# Swap by swap: a minibinder for a chicken ADP-ribosyltransferase

The target is the TR mART core domain of erythroblast NAD(P)(+)--arginine ADP-ribosyltransferase from Gallus gallus.

Target sequence: ETFAEGWRSATEEWQRRWGRVSSPMVLRQDQAIAVLAYTMEGELYRVFNNATLTAGRSRQHYLSSYPFKTLHFLLSRALHTLQESQTQPCHNVFRGVRGTRFTAQQGTVVRFGQFTSSSLQKKVAEFFGLDTFFSVETCYGVPIKDLSTFPGEDEVLIPPFEQFRVTNSTYTAGRSFIQLRSQGKSS

Starting binder sequence: MSNREIVAQKVREGVELIERLAKSEEMKELARKSRKALEELERNGFRDRRTIRHFIRLAIEFAVAAGENPELESIIFAILEAHNRL

A model of the two together, with the target as the first chain:
Amino acid sequence: ETFAEGWRSATEEWQRRWGRVSSPMVLRQDQAIAVLAYTMEGELYRVFNNATLTAGRSRQHYLSSYPFKTLHFLLSRALHTLQESQTQPCHNVFRGVRGTRFTAQQGTVVRFGQFTSSSLQKKVAEFFGLDTFFSVETCYGVPIKDLSTFPGEDEVLIPPFEQFRVTNSTYTAGRSFIQLRSQGKSS
Amino acid sequence: MSNREIVAQKVREGVELIERLAKSEEMKELARKSRKALEELERNGFRDRRTIRHFIRLAIEFAVAAGENPELESIIFAILEAHNRL
């Protein structure tokens, strides 16, 4: 199944990178593997994010996605641990989206509602798409470069609970630009 | 040209360019990984979408390390466009 395949691949990558040396990371092994599993190429992150967005649809659906509850928990713990070790609480990051043109009303508060990848480098985000381009100040997103298969992407992973105020939103020539500033956690 | 043929052409062009541009040890490692991805794609006729996505991300990482290179950026965008239509 998708979770088992993604987890196996991430475990092999973890062993390749840290299996022969003591890891200096603050994360437990299972937390680090969870970050790798989410960030590696495959179907896992797409299936996981869709399930996260539809969480609470029914108790039976929620229970049937149990492997995703474990991944969600481990990712959440990993991000919490990494945030505690940061020297900077907030980061200015970018996310480009192809195929979907999101809009948002300036002044409103929004959430992504799923774990969301972004990059410290605008050029990286631009490669992933320009149909919607987010410029985000995140204060709960954490850099995961040291765990990423693609460290040159300077990835910052934003948790689903973070709230943002829409400080700018423009829609020009079929492309959407949305500027977000962190407003804290959803409660 | 079909979208798969475009992907194949552009991945091959991308690997050659990456190998020519690679100067640092980081860039040379990315070039080696890119060549390996191409060899795998040649064996499966460019049908493994996971490996195509893996190559795209290697190429993006190379582009960041190399600095401004319009030829490489054009190749990356062409692969992304064609791949998204497969």

Every structure and binding outcome here is a computed prediction, with no measurement behind it.

## Step 1: H54→E + A63→Y + N84→H

The starting binder is our first working design. Its H54 and A63, in helix 3, rest against target F150 and F127 respectively, while N84 in helix 4 grazes target R98. The predicted effect on the binder's hold: far looser.

No reliable pose emerges, so contacts cannot tell us which swap is responsible. All three are dropped.

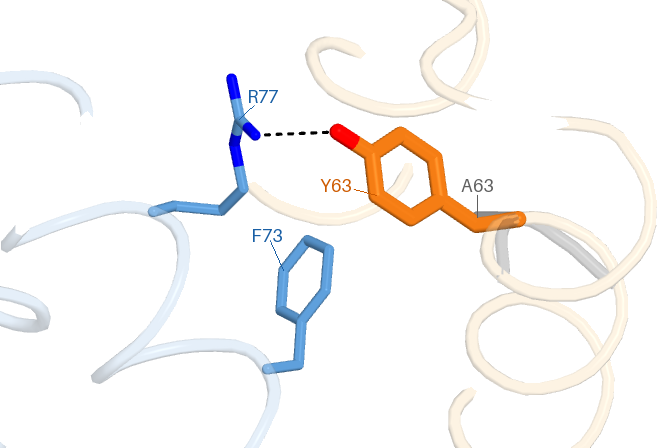
A63→Y near target F73 and R77, with the old binder overlaid on the new pose (old side chain gray, new orange, target residues blue). Each close-up shows one of several predicted models, with close polar atoms joined by dashes; the discussion ignores those that don't recur across predictions.

## Step 2: H54→E + E61→N + A63→Y

Binder H54 and A63 touch target F150 and F127, while E61 lies along the target's F150, P151 and G152. With these swaps in place, the binder is predicted to roughly match the working design, which stays.

N61 keeps the hydrogen bond to the target's G152 backbone, and Y63 reaches target K123 as well as F127. E54 only skims target E41 and F150, so a loss there may offset the tyrosine's broader contact.

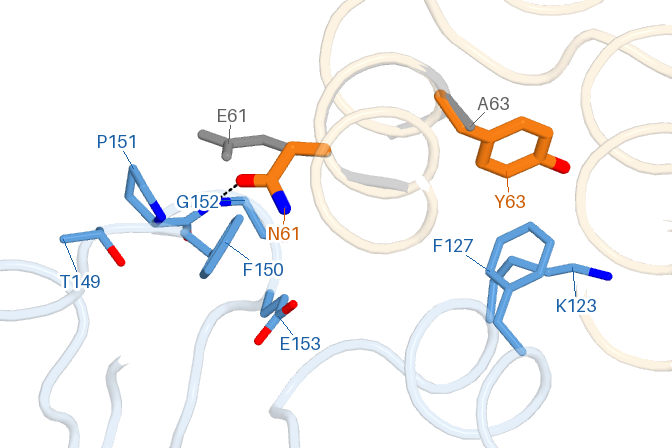
E61→N + A63→Y with target K123, F127 and T149 through E153.

## Step 3: H54→Y + E73→S

Binder H54 leans on target F150, and E73 in helix 4 touches target F127 and forms a salt bridge with target K123. Predicted binding verdict: about steady, and neither swap is kept.

Y54 and S73 retain the phenylalanine contacts. The salt bridge goes, but target K123 now hydrogen-bonds to the binder's A63 backbone, which may compensate.

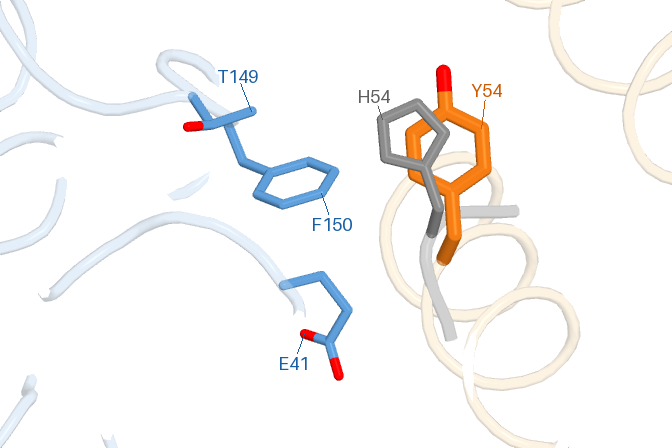
H54→Y with target E41, T149 and F150.

## Step 4: M27→E + R53→M

Binder M27, in helix 2, has no lasting target contact. R53, in helix 3, pairs with target E43, close to the like-charged target R46. Compared with the working design, this pair is predicted to reduce affinity, and it is dropped.

The pose is uncertain. Losing arginine's charged, hydrogen-bonding tip at the interface is the likelier cause, although E27 could affect the binder's own fold.

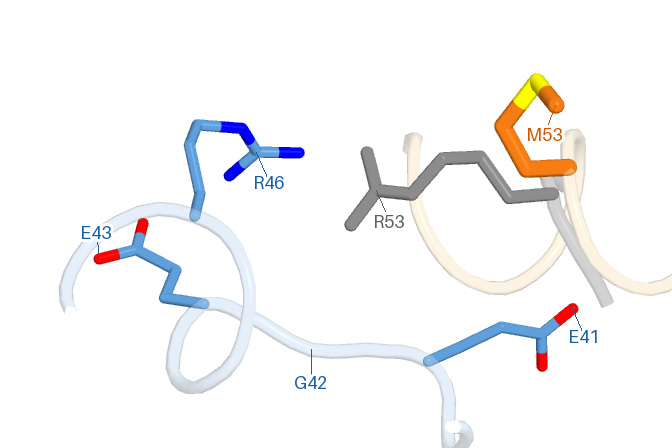
R53→M with target E41, G42, E43 and R46.

## Step 5: R53→Y + R57→D + A63→D + N84→Q

Binder R57 forms salt bridges with target E41 and E153, hydrogen-bonds to the target's T39 backbone and lies against its F150. Binder R53, A63 and N84 meet target E43, F127 and, faintly, R98. In our computational screen, these swaps are predicted to weaken binding greatly.

The variant has no dependable pose and is discarded. Plausibly, D57 repels the acids that attracted arginine, while D63 puts a charge against a nonpolar ring.

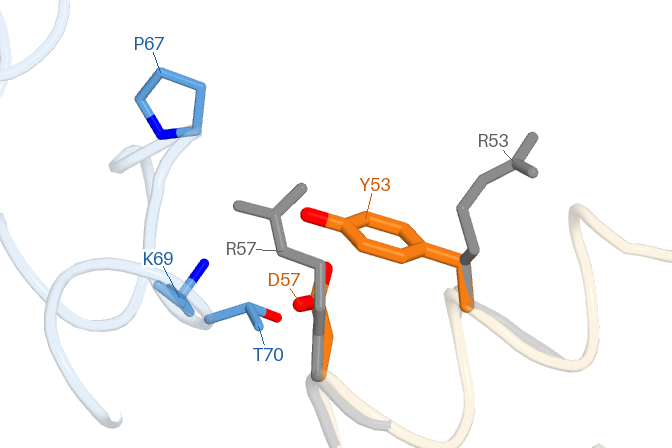
R57→D + R53→Y near target P67, K69 and T70, with the old binder overlaid on the new pose.

## Step 6: H54→Y + V64→H + E73→L + F77→N

Binder H54 touches target F150, and V64 brushes target Q121, V124 and G152. Binder E73 and F77 both meet target F127, with E73 also bridging to target K123. The swaps are expected to make the binder bind much as before, and none is kept.

L73 and N77 scarcely reach target F127. However, H64 hydrogen-bonds to the target's G152 backbone and Y54 spans its E41 and F150, so gains on helix 3 may balance losses on helix 4.

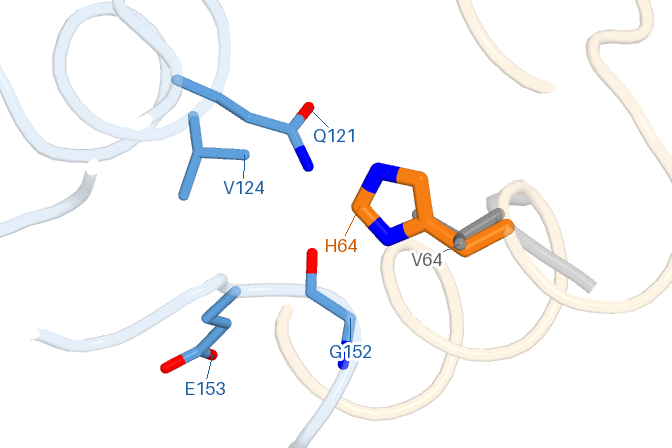
V64→H near target Q121, V124, G152 and E153, with the old binder overlaid on the new pose.

## Step 7: R50→N + R57→H + N84→Q

Binder R50 rests on target E41, R57 bridges target E41 and E153, and N84 grazes target R98. The predicted hold is neither tighter nor looser, so the working design stands.

H57 fits against target F128 and F150 and hydrogen-bonds to target E153. N50 still meets target E41, and Q84 settles onto target R98. Position 57 can apparently do without salt bridges when its side chain both packs and hydrogen-bonds.

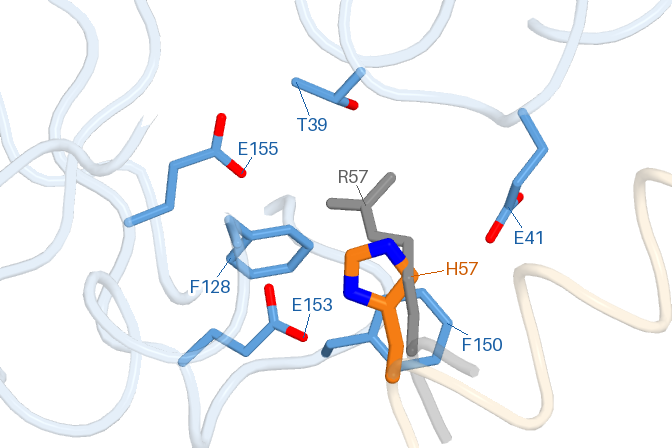
R57→H with target T39, E41, F128, F150 and E153.

## Step 8: R4→A + H54→K + E68→D + F77→E

Binder R4, in helix 1, has no stable target contact, and loop residue E68 skims target K123. Binder H54 and F77 lie against target F150 and F127. With these swaps, the binder is predicted to underperform the working design, which stays.

No trustworthy pose results. Asparagine was tolerated at 77, so glutamate's charge beside a phenylalanine is one suspect, and K54 is another.

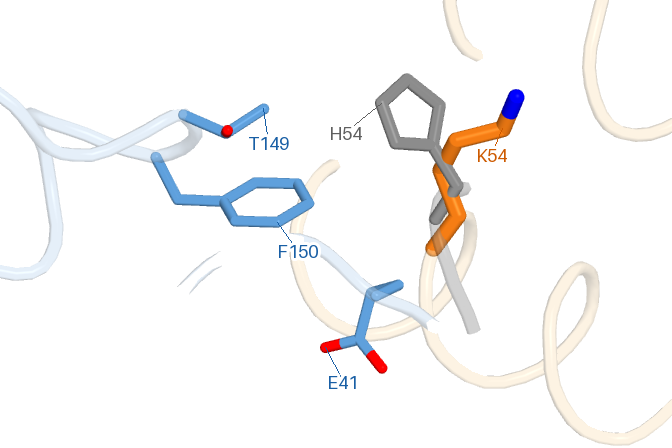
H54→K with target E41, T149 and F150.

## Step 9: R50→N + R57→K + G67→W + N84→D

Binder R50 touches target E41, and R57 engages target T39, E41, F150 and E153. The binder's loop residue G67 brushes target K123, as its N84 does target R98. Predicted binding verdict: much worsened, and nothing carries forward.

With the pose unresolved, the cause is open. Lysine keeps the charge but lacks arginine's flat hydrogen-bonding group, and tryptophan may strain a loop built around glycine.

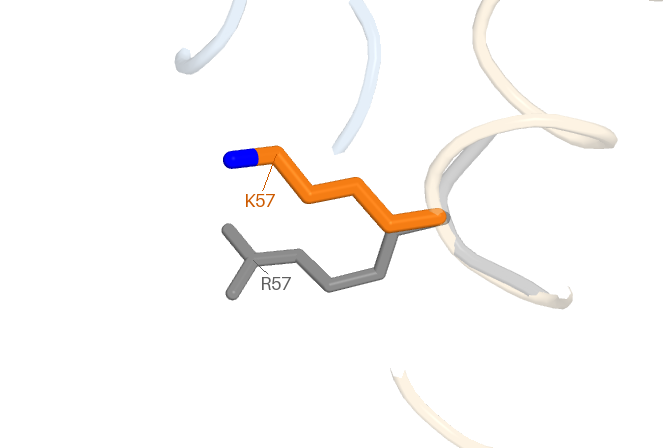
R57→K, with the old binder overlaid on the new pose and no target residue near enough to draw.

## Step 10: R53→V + H54→Y

Binder R53 pairs with target E43, and H54 sits against target F150. Relative to the working design, these swaps are predicted to reduce affinity, and both are dropped.

There is no firm pose to inspect. Because Y54 was tolerated in steps 3 and 6, suspicion falls on V53, which lacks arginine's reach and polar tip and is less suited to a helix.

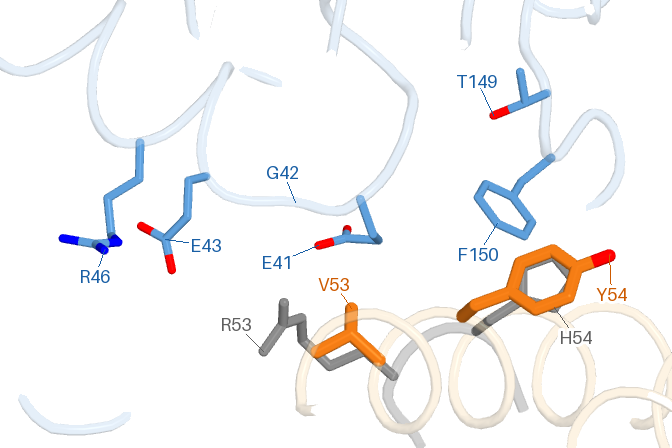
R53→V + H54→Y with target E41, E43, R46 and F150.

## Step 11: E61→N + A63→Y + E81→D + N84→H

Binder E61 lies along target F150 to G152, and A63 touches target F127. In helix 4, E81 forms a salt bridge with target R98, which N84 just reaches. Our screen predicts that these swaps strengthen binding, and this becomes the working design.

N61 keeps the hydrogen bond to the target's G152 backbone, and Y63 covers target K123 and F127. H84 now lies against target R98 as D81 eases away. The swaps at 61 and 63 gave no gain in step 2, so retaining H54 or reshaping the contact with target R98 may make the difference.

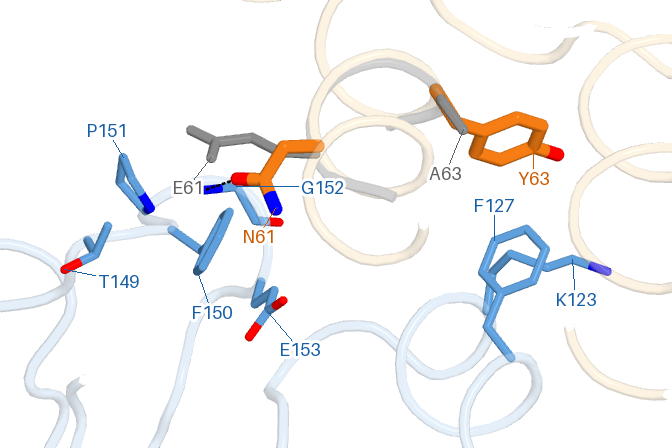
E61→N + A63→Y with target K123, F127, F150 and G152.

## Step 12: H54→K + N61→D

Binder H54 now hydrogen-bonds to target E41 and touches target F150, while N61 bonds to the target's G152 backbone. The pair is expected to make the binder bind worse, and it is dropped.

The binder adopts a different pose, with K54 lacking a steady partner and D61 forming a salt bridge with target K69. Aspartate cannot donate a hydrogen bond as asparagine can, but glutamate was workable at 61, so charge alone is an incomplete explanation. K54 also appeared in step 8 and may contribute.

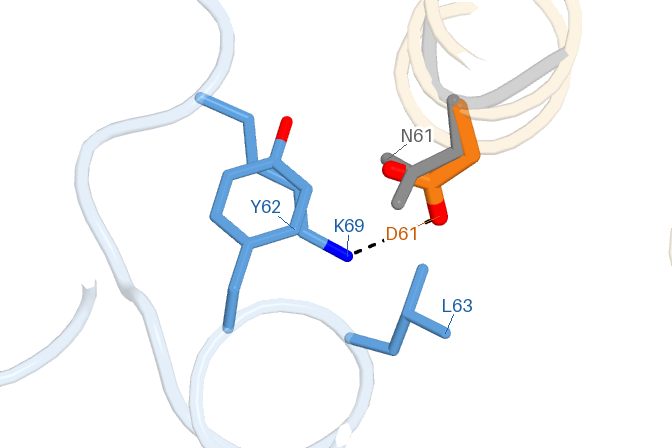
N61→D near target Y62, L63 and K69, with the old binder overlaid on the new pose.

## Step 13: H54→R + N61→Y + L80→I

Binder H54 meets target E41 and F150, N61 meets target F150 and G152, and L80 in helix 4 touches target F127. The predicted effect on the hold: slightly tighter. All three swaps enter the working design.

Y61 gives up the backbone hydrogen bond but spreads over target F150, P151 and G152. R54 and I80 keep their phenylalanine contacts, and binder R53 gains a salt bridge with target E41. Extra positive charge near this acidic loop may help, though no swap is isolated.

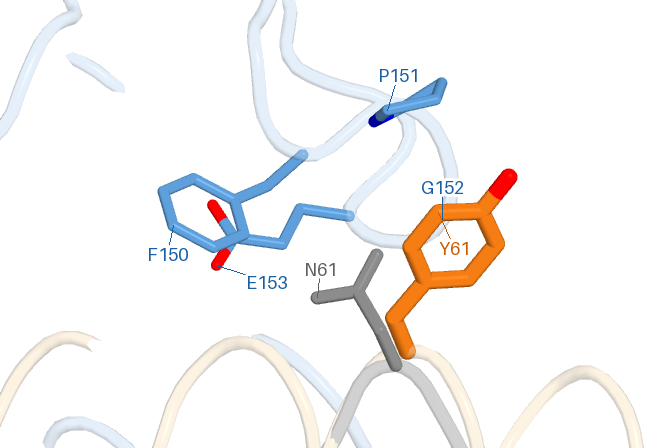
N61→Y with target F150, P151, G152 and E153.

## Step 14: L58→F + I60→Y + V64→S + I76→M

Binder I60 nestles among target V124, F127 and F128, while L58, V64 and I76 touch target F150, Q121 and F127 respectively. With these swaps, the binder is predicted to fall far short of the working design, which stays.

No convincing pose remains. Larger rings at 58 and 60 may overfill a snug hydrophobic contact, while serine at 64 removes nonpolar surface.

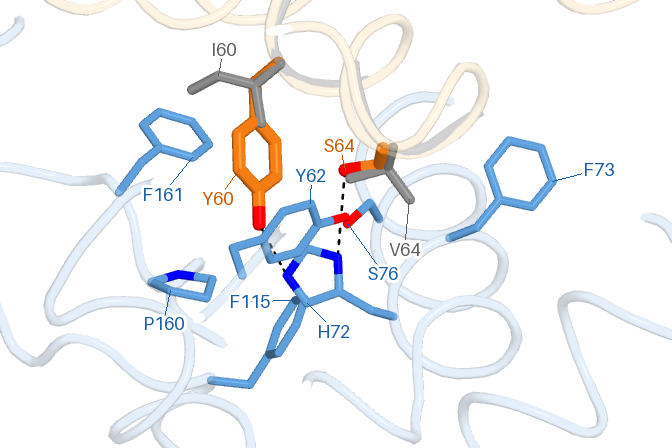
I60→Y + V64→S near target Y62, H72, F73 and F115, with the old binder overlaid on the new pose.

## Step 15: R50→Q + R57→Q + V64→H + D81→W

Binder R50 skims target E41 and G42, and V64 touches target Q121. Salt bridges join binder R57 to target E41 and E153, and binder D81 to target R98. Predicted binding verdict: sharply worsened, so the swaps are discarded.

The pose is unreliable. H64 and an uncharged residue at 50 were each tolerated earlier, which points toward Q57 or the bulky W81.

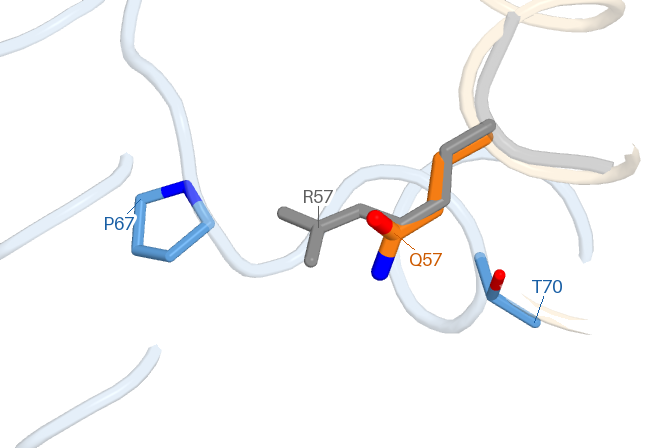
R57→Q near target P67 and T70, with the old binder overlaid on the new pose.

## Step 16: Y61→N + I80→G

Binder Y61 covers target F150 to G152, and I80 rests on target F127. Compared with the working design, the pair is predicted to enhance affinity greatly, and both swaps are kept.

N61 regains its hydrogen bond to the target's G152 backbone, while G80 only grazes target R98. Binder R54 now reaches target E41, and H84 reaches target G99. Removing bulk at 80 may let helix 4 settle better, but the two swaps cannot be separated, and the contacts do not fully explain so large a gain.

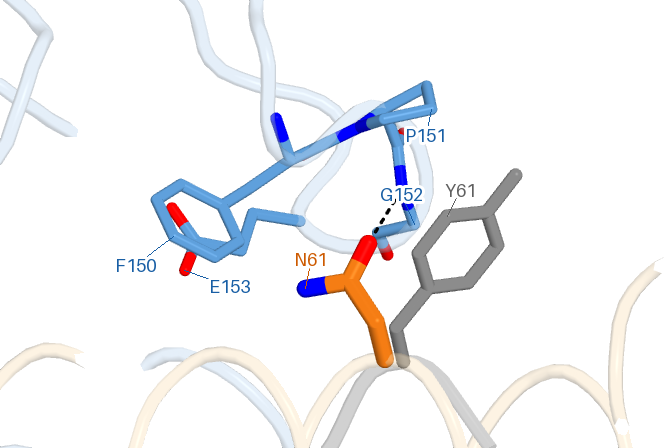
Y61→N with target F150, P151, G152 and E153.

## Step 17: R53→D + V64→Y + G80→E + H84→L

Binder R53 pairs with target E43, and V64 touches target Q121 and G152. Binder G80 skims target R98, while H84 lies against target R98 and G99. Our screen predicts much weaker binding, so the working design stands.

No clear pose is found. D53 could repel target E43, and the larger residues at 64 and 80 could crowd the interface.

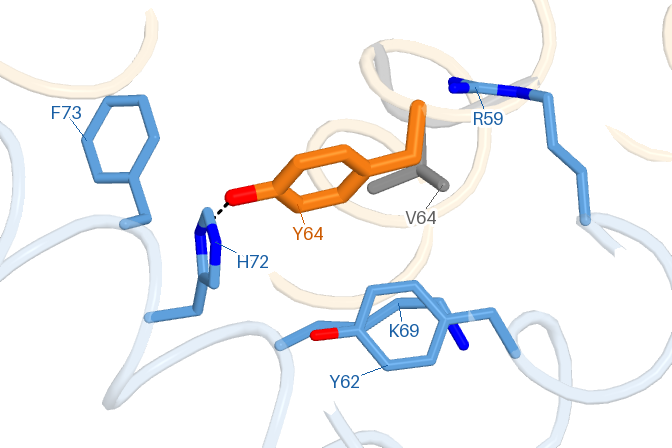
V64→Y near target R59, Y62, K69, H72 and F73, with the old binder overlaid on the new pose.

## Step 18: R53→H + R57→F + L58→F + Y63→D

Binder R53 and R57 form salt bridges with target E43 and E153. Binder L58 touches target F150, and Y63 covers target K123 and F127. These swaps are expected to make the binder bind far worse, and all are dropped.

The pose is again doubtful. Unlike the histidine tolerated at 57, phenylalanine offers a ring without hydrogen bonds. F58 and D63 also featured in earlier large losses, so the cause may be shared.

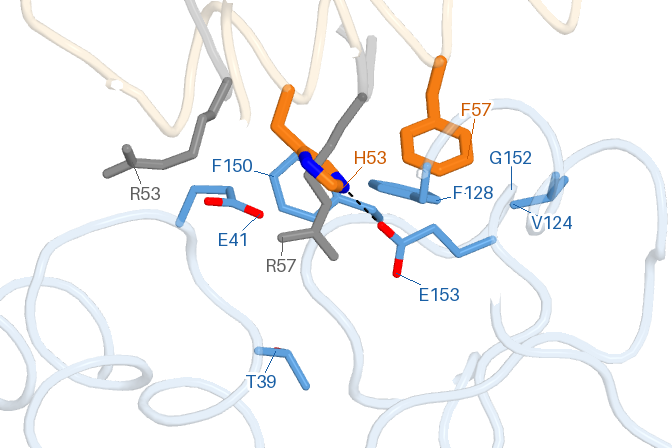
R57→F + R53→H with target T39, E41, F128, F150 and E153.

## Step 19: R50→L + D81→Q

Binder R50 now forms a salt bridge with target E5 and touches target G42, while D81 pairs with target R98. The predicted hold is about the same, and the working design stays.

L50 lies against target G42 and E43, and Q81 scarcely meets target R98. Binder R53 trades its bridge to target E43 for a hydrogen bond to target Y45 and contact with target F128. These salt bridges seem replaceable when other contacts form.

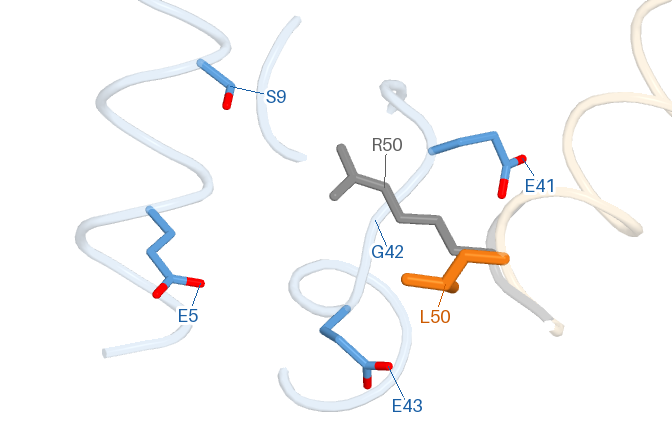
R50→L with target E5, S9, E41, G42 and E43.

## The final design and what the target wants

The best design is the one from step 16, predicted to bind far better than the start. It differs from the start by H54→R + E61→N + A63→Y + L80→G + E81→D + N84→H.

Final sequence: MSNREIVAQKVREGVELIERLAKSEEMKELARKSRKALEELERNGFRDRRTIRRFIRLAINFYVAAGENPELESIIFAIGDAHHRL

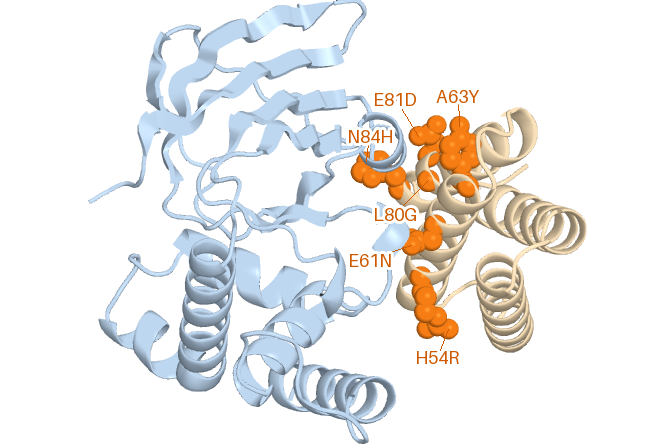
The whole final complex, with the target pale blue, the binder pale orange and side chains that differ from the start as orange spheres.

The predictions favor a close hydrophobic fit around target F127, F128 and F150, supplied by aliphatic L58, I60 and I76 and aromatic Y63 and F77 in the binder. Beside it, they favor arginine at binder positions 53 and 57, facing the target's glutamates. Every variant lacking R53 fares worse, though always with other swaps present. At 57, only histidine, which also packs and hydrogen-bonds, appears in a variant that holds level.

The best combination adds asparagine at 61 to bond with the target's G152 backbone, glycine at 80, and histidine at 84 against target R98 and G99. Binder positions 50, 54, 73 and 81 accept several kinds of side chain.

Since the swaps come in groups, the warnings are tentative. The predictions disfavor acids at binder positions 53, 57, 63 and 77, lysine at 54 or 57, and large rings at 58 and 60.